Engineer: The site on ThiS, a sulfur carrier protein from Parashewanella, mixes exposed hydrophobic side chains with acidic and basic ones. How can an antibody Fv cover the greasy parts while satisfying the charges beside them?

The target sequence is: MIQINYNGDQISIDKNSTILSAIEQAILLRDESISLKGIAVVYNNKVLPRRLWTETVCQQSDELQVFQAVAGG

The starting Fv, numbered sequentially along each chain, is: VH: EVQLQESGPSLVKPSQTLSLTCSVTGDSITRGRNNWIRKFPGNKLEYMGYILGKGLYLYNPSLESRISITRDTSKNQYYLQLNSVTTEDTATYFCARGRPGAGFEYWGQGTTLTVSS VL: QAVVTQESALTTSPGETVTLTCRSSTGEVAGGLTANWVQEKPDHLFTGLIGGTSNRNPGVPARFSGSLIGDKAALTITGAQTEDEAIYFCALRSVDYVVFGGGTKLTVL

Predicted starting complex, target first:
């Protein structure tokens, strides 16, 4: 297990998790209603393109911000 | 021991809605990705979609207009609904589960559905 | 739309090392796709072997390993056993889709 900051909250996720896996684990821990199609990811203060979500591995103390990036739905 | 069991009808008529249930024991459906996969005659697998959490889902684009995957945490079950079926939907339907990153760790035994007049 | 290609059949012998491959028509597995490997034995007995391209699921024998080889995902069985005779499917995953390959029938003689 490693600890990351997800939207301002510390959460525990599996070691060697990709960004996509980390988002899924965070949603399971928080029981959130969220659509992957409409979200953006900021990883350690840089926007992370969707193609990199499956190949970027989270590290201890990483910061992950996930938010809805739509202008009207 | 995690176990998955599909249930539902074995025969459905064209234009009807298929409804299947996956019953899960040995783990909570809230702890993983809850998938549906089907196997056509001729041994081809098609990924249909998943549900995770309250509303995170992914559907195969070819099915998106007809498919719905839902869950009931109090029964530890999740469901497949496929509208407007045709004979091309005849397949064996499987539920499968895994933790994020584990792929399709556990599978049910499958339930065969025939779509016929 | 992506097509995932696997060898249709392979034959090996007990104790030998065999490698199954999985390729996407859209190019590179290393370009943002992850591979999952699933074993099918008779009577629809499916078992997940590998997730995330190289992560062996708990309880899966150590002779199974997943990797990338060039532009393909690979499942390697080091020291094949007769019980490994099965059909092996790969599934390639992006953020937005999952596509199964056609499966490889492995015969162990």
């Amino acid at each position: 297990m490693i600890q990351i900051n997800y939207n301002g909250d510390q959460i525990s996720i599996d070691k060697n998790s990709t960004i996509l896996s980390a988002i899924e684990q965070a949603i399971l821990l928080r029981d959130e209603s969220i659509s992957l199609k409409g979200i953006a990811v900021v990883y350690n203060n840089k926007v992370l393109p969707r193609r990199l979500w499956t190949e970027t591995v989270c590290q201890q103390s990483d910061e992950l911000q996930v938010f809805q990036a739509v202008a009207g739905g | 021991e995690v176990q998955l069991q599909e249930s539902g009808p074995s025969l459905v008529k064209p234009s009807q809605t298929l409804s299947l249930t996956c019953s899960v024991t040995g783990d909570s459906i809230t702890r993983g990705r809850n998938n549906w996969i089907r196997k056509f005659p001729g041994n081809k697998l098609e990924y249909m979609g998943y549900i995770l959490g309250k509303g995170l889902y992914l559907y195969n684009p070819s099915l998106e207009s007809r498919i719905s995957i839902t869950r009931d945490t109090s029964k530890n079950q999740y469901y497949l609904q496929l509208n407007s079926v045709t004979t091309e939907d005849t397949a064996t339907y499987f539920c499968a589960r895994g933790r994020p990153g584990a792929g399709f760790e556990y599978w049910g035994q499958g339930t065969t559905l025939t779509v016929s007049s | 739309q992506a097509v995932v290609t696997q060898e249709s059949a392979l034959t090996t012998s007990p104790g030998e090392t065999v490698t199954l491959t999985c390729r996407s028509s859209t190019g590179e597995v290393a370009g943002g796709l992850t591979a999952n490997w699933v074993q099918e034995k008779p009577d629809h007995l499916f078992t997940g072997l590998i997730g995330g391209t190289s992560n062996r699921n708990p309880g899966v024998p150590a002779r199974f390993s997943g990797s990338l080889i060039g532009d393909k995902a690979a499942l390697t069985i080091t020291g094949a056993q007769t019980e490994d005779e099965a059909i092996y499917f790969c599934a390639l995953r992006s953020v937005d889709y999952v596509v199964f390959g056609g499966g490889t029938k492995l015969t162990v003689l």

Analyst: That balance is the question for each candidate, which is compared with the reference, the best design so far. All structures and effects here are computed predictions of the interface, not measurements.

Engineer: Do heavy-chain L56Q and light-chain G32E strengthen or weaken the complex?

Analyst: They are predicted to weaken it. Heavy-chain L56, in CDR-H2, lies against target I27, I34, S35 and L36, while the backbone of light-chain G32, in CDR-L1, hydrogen-bonds to target T54 and E55. The candidate has no reliable pose, so its contacts are unknown and neither change can be singled out.

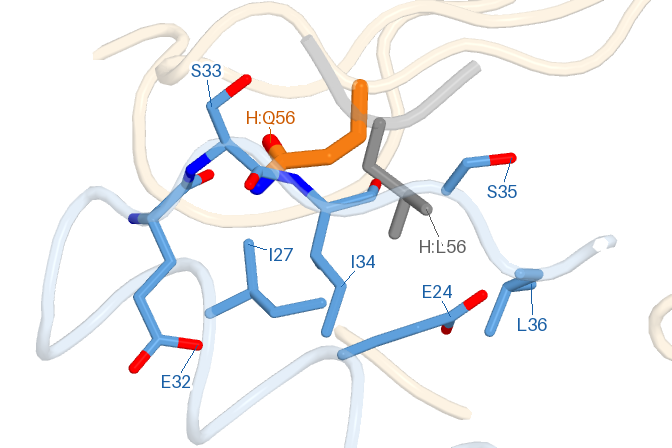
Heavy-chain L56Q overlaid on the earlier pose near target I27, I34 and L36, with the old side chain gray, the new orange and the target blue. Only one of the repeated predictions is pictured each time, with dashes for its possible hydrogen bonds; the description keeps to bonds found in a majority of the models.

Engineer: Which way do heavy-chain T30S and L56Y shift affinity?

Analyst: Downward, by prediction. T30, in CDR-H1, only grazes target L28. Tyrosine at 56 would bring a ring and a polar hydroxyl to a largely hydrophobic patch, but the pose is again too uncertain to explain the loss.

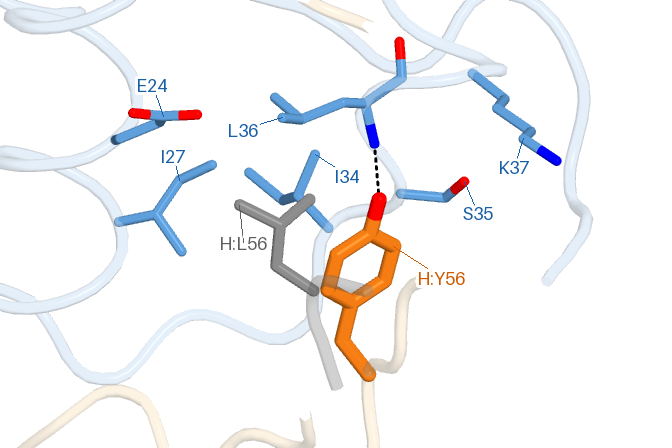
Heavy-chain L56Y with target I27, I34 and L36.

Engineer: Compared with the reference, do heavy-chain L56E and light-chain R93N improve binding?

Analyst: No, predicted binding declines. Light-chain R93, in CDR-L3, rests on target L20 and forms a salt bridge with target E24. Losing that charge or putting an acid on the hydrophobic patch could each hurt, though no dependable pose emerges.

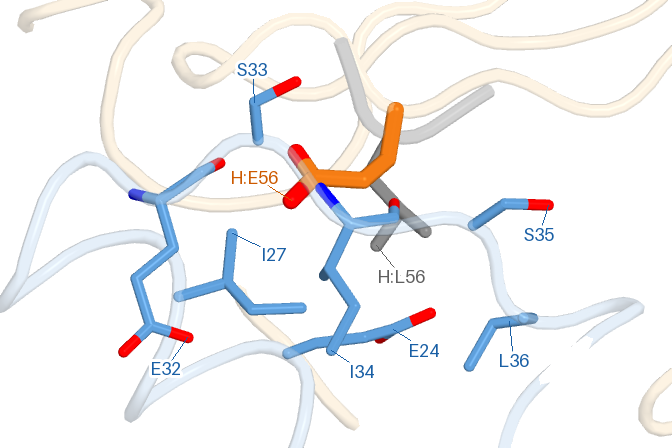
Heavy-chain L56E overlaid on the earlier pose near target E24, I27 and L36.

Engineer: Suppose heavy-chain G101N is introduced. What happens to binding?

Analyst: It is predicted to improve greatly. The CDR-H3 glycine hardly reaches target S21, whereas asparagine hydrogen-bonds to target S17 and S21. Its neutral amide can both donate and accept, which plausibly suits these hydroxyls. This becomes the reference.

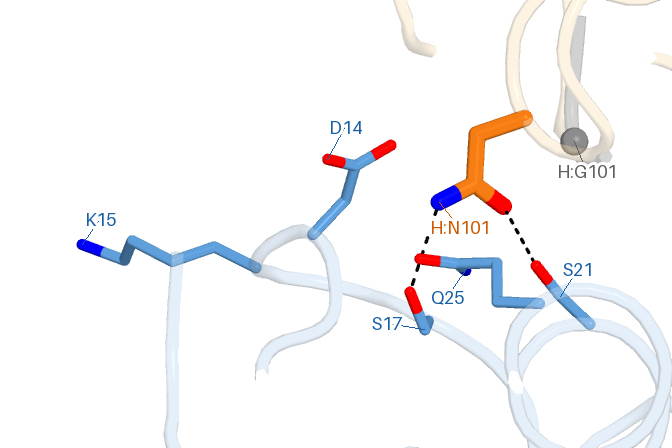
Heavy-chain G101N with target S17 and S21.

Engineer: Are heavy-chain T30I and R33N likely to reinforce the interaction?

Analyst: No, they are expected to undermine it badly. Isoleucine at 30 still only brushes target L28. R33, in CDR-H1, forms a salt bridge with target E24, which the shorter, neutral asparagine scarcely reaches. That looks the likelier cause, although the changes come together.

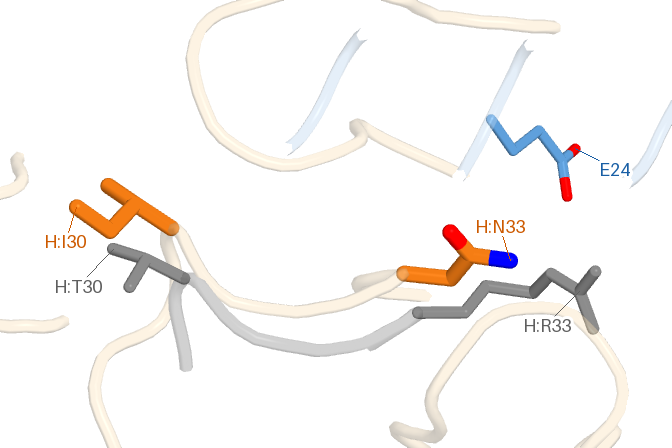
Heavy-chain R33N and T30I, with target E24.

Engineer: Is heavy-chain R33Y likely to harm binding?

Analyst: Yes, it is predicted to be harmful. Tyrosine touches and hydrogen-bonds to target E24 but offers no positive charge. Heavy-chain Y50 also loses its hydrogen bond to that glutamate, and heavy-chain L52 and L56 leave target I27. A neutral partner seems a poor substitute for the salt bridge.

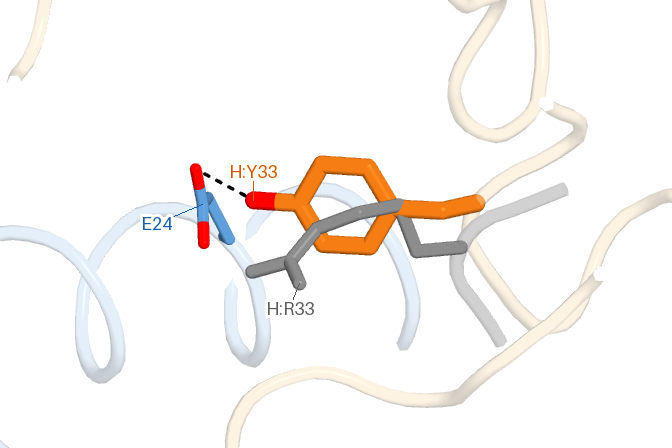
Heavy-chain R33Y with target E24.

Engineer: Do heavy-chain L52V and light-chain N55T strengthen or weaken the complex?

Analyst: Neither, in the prediction. L52, in CDR-H2, covers target E24, I27 and L28, while the smaller valine keeps only E24. The CDR-L2 change removes a faint contact with target N16. The pose shifts, and new contacts, including a backbone hydrogen bond from heavy-chain G55 to target I34, may compensate. The reference stays.

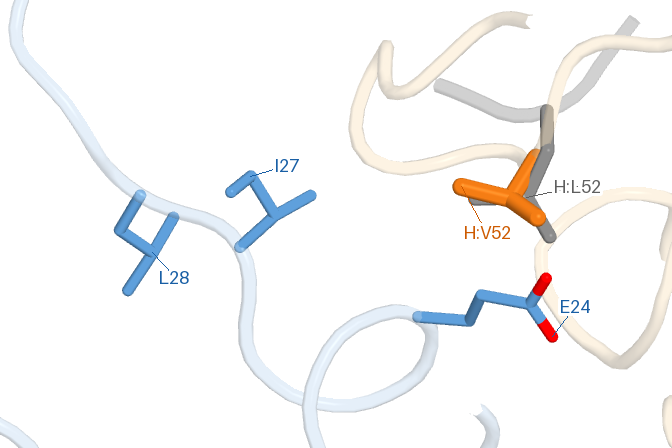
Heavy-chain L52V with target E24, I27 and L28.

Engineer: In which direction does heavy-chain R99D move affinity?

Analyst: Predicted affinity drops sharply. This CDR-H3 arginine pairs with target D14, and aspartate holds no lasting contact. Reversing the charge presumably turns attraction into repulsion. The salt bridge from heavy-chain R71 to target D31 also disappears.

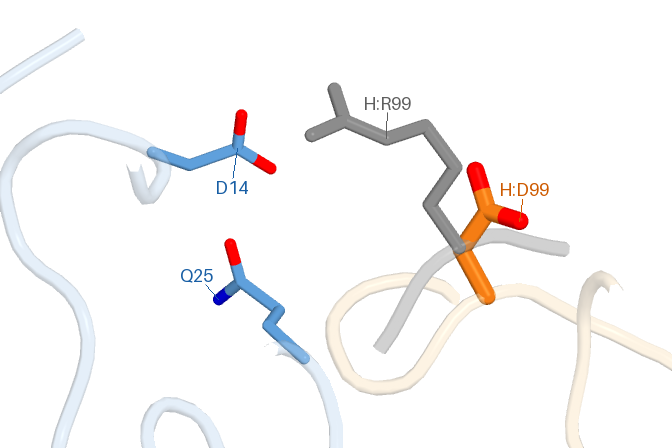
Heavy-chain R99D with target D14 and Q25.

Engineer: Does the heavy-chain G55D version bind better than the reference?

Analyst: Yes, modelled binding improves. The CDR-H2 glycine only skims target E32, S33 and I34, while aspartate sits against S33 and hydrogen-bonds to it, a natural pairing for a carboxylate and a serine. New hydrogen bonds to the target backbone at K15, N16 and D31 may help too, although heavy-chain E64 loses its salt bridge with target K37. This is the new reference.

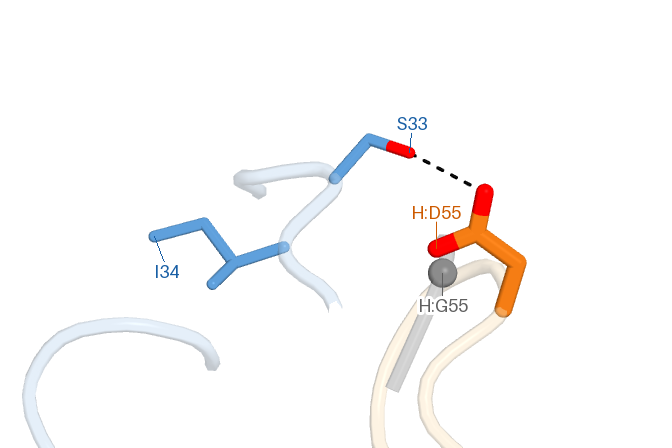
Heavy-chain G55D with target S33 and I34.

Engineer: What happens if heavy-chain K54I and N101D are introduced?

Analyst: Binding is expected to weaken greatly. Isoleucine at 54, in CDR-H2, still touches target D31 but lacks lysine's hydrogen bond to its backbone. Aspartate at 101 keeps the bond to target S21 but loses contact with target D14, S17 and the K15 backbone. Both make the binder more negative near target acids, so either could be responsible.

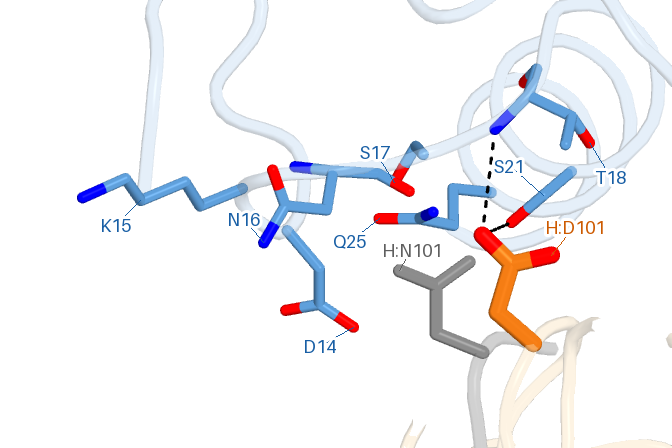
Heavy-chain N101D with target D14, K15, S17 and S21.

Engineer: Is the interaction reinforced by heavy-chain R33L?

Analyst: No, it is predicted to suffer. Leucine leans on target E24 without balancing its charge, and the hydrogen bonds to the target backbone at K15, N16 and D31 disappear. Nonpolar contact apparently cannot replace the ion pair.

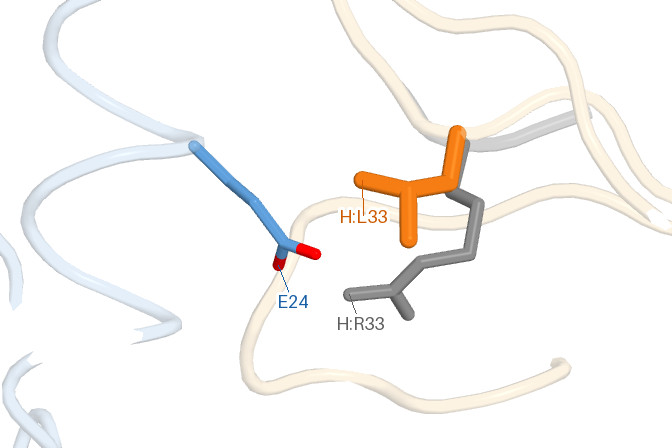
Heavy-chain R33L with target E24.

Engineer: Is heavy-chain G32A likely to be harmful?

Analyst: No, it is predicted to be neutral. Glycine and alanine at this CDR-H1 position both just graze target L28, so the methyl group seems to add little. Elsewhere, the salt bridge to target K37 returns while bonds to the target backbone at N16 and D31 go. The reference is unchanged.

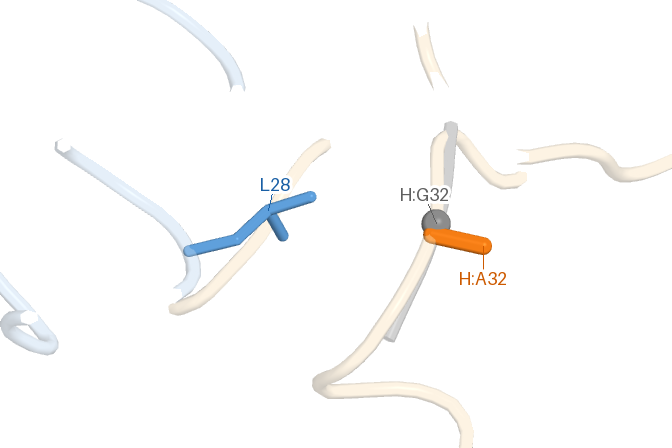
Heavy-chain G32A with target L28.

Engineer: Does heavy-chain R33D strengthen or weaken the complex?

Analyst: It weakens the modelled complex. The salt bridge gives way to a negative charge close to target E24, and light-chain R93 comes off target L20. With the earlier substitutions, this suggests that position 33 needs its positive charge.

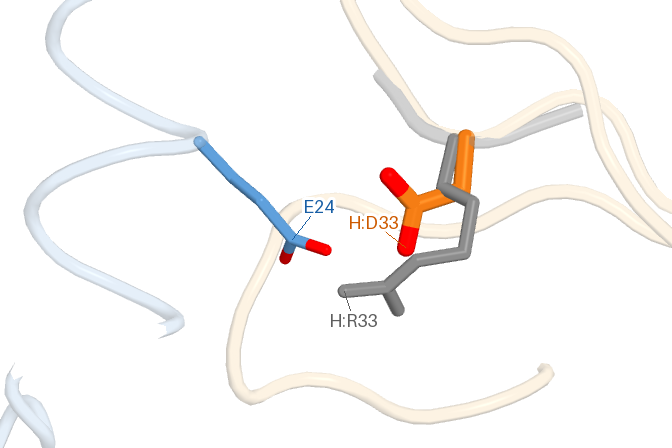
Heavy-chain R33D with target E24.

Engineer: Which way do heavy-chain L56F and light-chain V95P shift affinity?

Analyst: Upward, by prediction. In the reference, heavy-chain L56 touches only target L36. Phenylalanine spreads over target L20, I23, E24, I27, S35 and L36, and its backbone hydrogen-bonds to that of target I34. Proline, in CDR-L3, keeps valine's contacts with target R50 and W53 and trades L36 for T54. The large nonpolar ring plausibly fills the patch better, but its effect is not isolated. Both changes enter the reference.

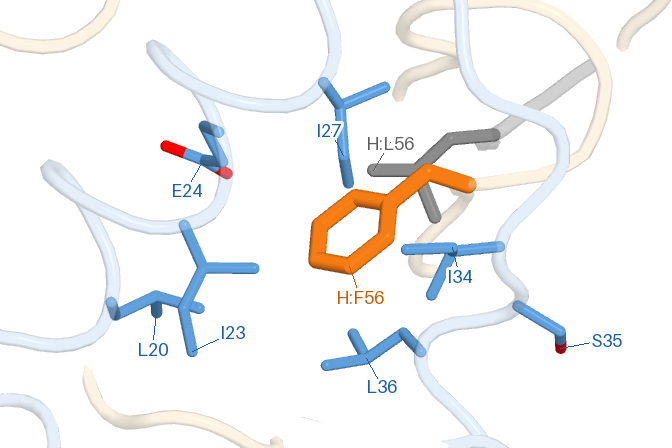
Heavy-chain L56F with target L20, I23, I27 and L36.

Engineer: Does heavy-chain K54I on its own improve on the reference?

Analyst: No, predicted binding falls steeply. The lysine now forms a salt bridge with target D31 and rests on target S33. With isoleucine there is no trustworthy pose, but this single change suggests that the acidic loop needs a positive, hydrogen-bonding partner.

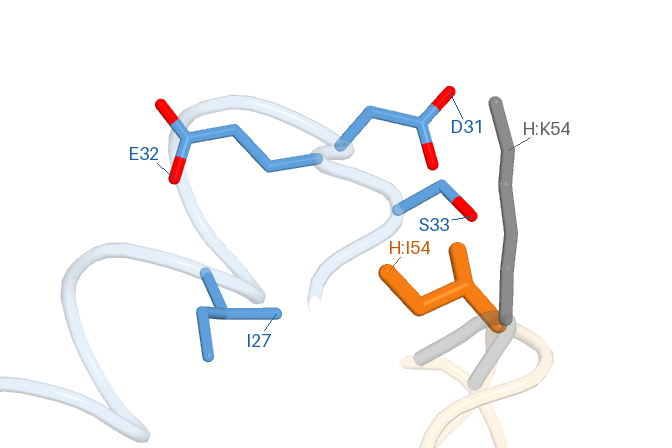
Heavy-chain K54I with target D31, E32 and S33.

Engineer: Suppose heavy-chain D55G and light-chain G32E go in together. What happens?

Analyst: Predicted binding weakens greatly. Glycine gives up the hydrogen bond to target S33, and neighbouring heavy-chain F56 loses its backbone bond to target I34. Light-chain E32 keeps the backbone bond to target T54. The loss fits aspartate's earlier benefit, though the glutamate may contribute.

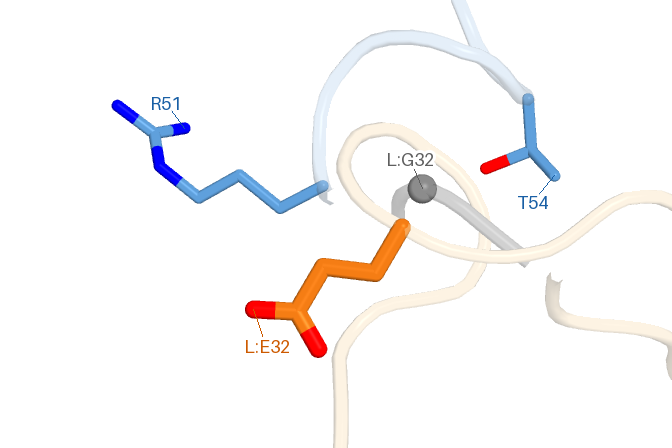
Light-chain G32E near target R51 and T54, with the old binder overlaid on the new pose.

Engineer: Are light-chain G31S and P95V likely to reinforce the interaction?

Analyst: Yes, they are predicted to reinforce it. Serine, in CDR-L1, only brushes target E55, as glycine does. The restored valine keeps target R50 and W53 but drops T54. No new contact appears, so the contacts leave the gain unexplained. Both changes are carried forward.

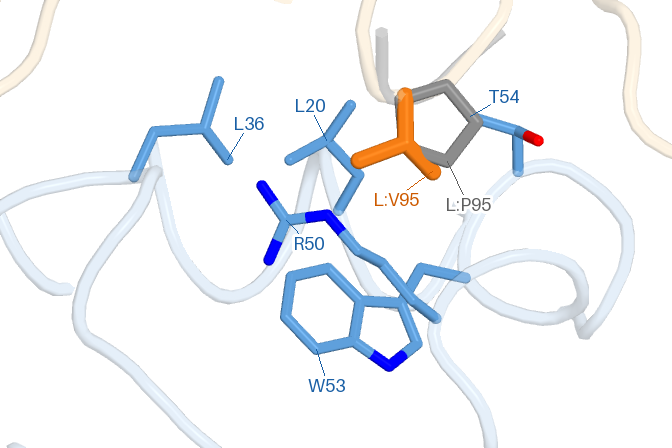
Light-chain P95V with target R50, W53 and T54.

Engineer: Are heavy-chain L52I and F56L likely to harm binding?

Analyst: Yes, severely, according to the prediction. Isoleucine keeps target E24 and L28 but loses I27. Leucine at 56 retains only target S35 and L36, without the backbone bond to I34. The salt bridge from heavy-chain K54 to target D31 also goes. Thinner hydrophobic cover may explain the drop, but the blame cannot be divided.

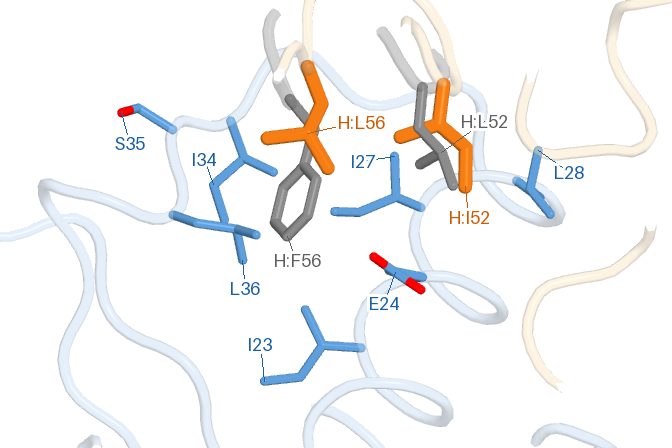
Heavy-chain F56L and L52I with target I27, L28, I34 and L36.

Engineer: Which design is best overall?

Analyst: The one carrying heavy-chain G55D, L56F and G101N with light-chain G31S. It is predicted to bind far better than the start, with a confidently modelled interface.

Its sequence is: VH: EVQLQESGPSLVKPSQTLSLTCSVTGDSITRGRNNWIRKFPGNKLEYMGYILGKDFYLYNPSLESRISITRDTSKNQYYLQLNSVTTEDTATYFCARGRPNAGFEYWGQGTTLTVSS VL: QAVVTQESALTTSPGETVTLTCRSSTGEVASGLTANWVQEKPDHLFTGLIGGTSNRNPGVPARFSGSLIGDKAALTITGAQTEDEAIYFCALRSVDYVVFGGGTKLTVL

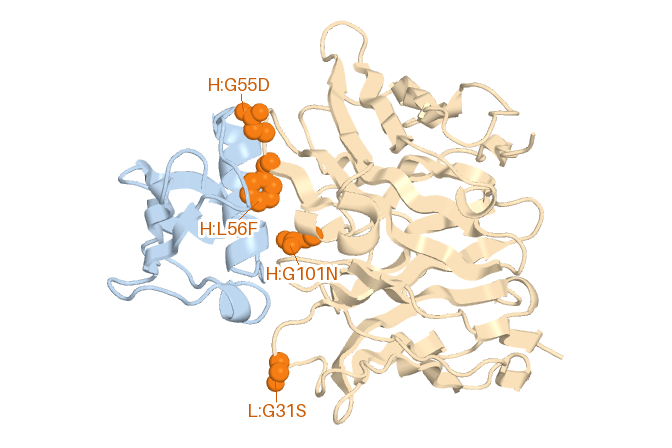
The final complex, with the target pale blue, the binder pale orange and side chains that differ from the start as orange spheres.

Engineer: So what does this target want from a binder?

Analyst: The predictions favor positive partners for its acids: heavy-chain R33 for target E24, heavy-chain K54 for target D31 and heavy-chain R99 for target D14. They favor short polar side chains for its serines, with heavy-chain N101 at target S17 and S21 and heavy-chain D55 at target S33. The hydrophobic patch around target I27, L28 and L36 appears to suit heavy-chain L52 and F56, though that evidence comes from paired changes.

The final model also pairs light-chain R93 with target E24, light-chain D96 with target R50 and light-chain V95 with target R50 and W53, none tested alone. The predictions argue against removing or reversing the positive charges at heavy-chain 33, 54 and 99 and, less certainly, against polar or acidic side chains at heavy-chain 56.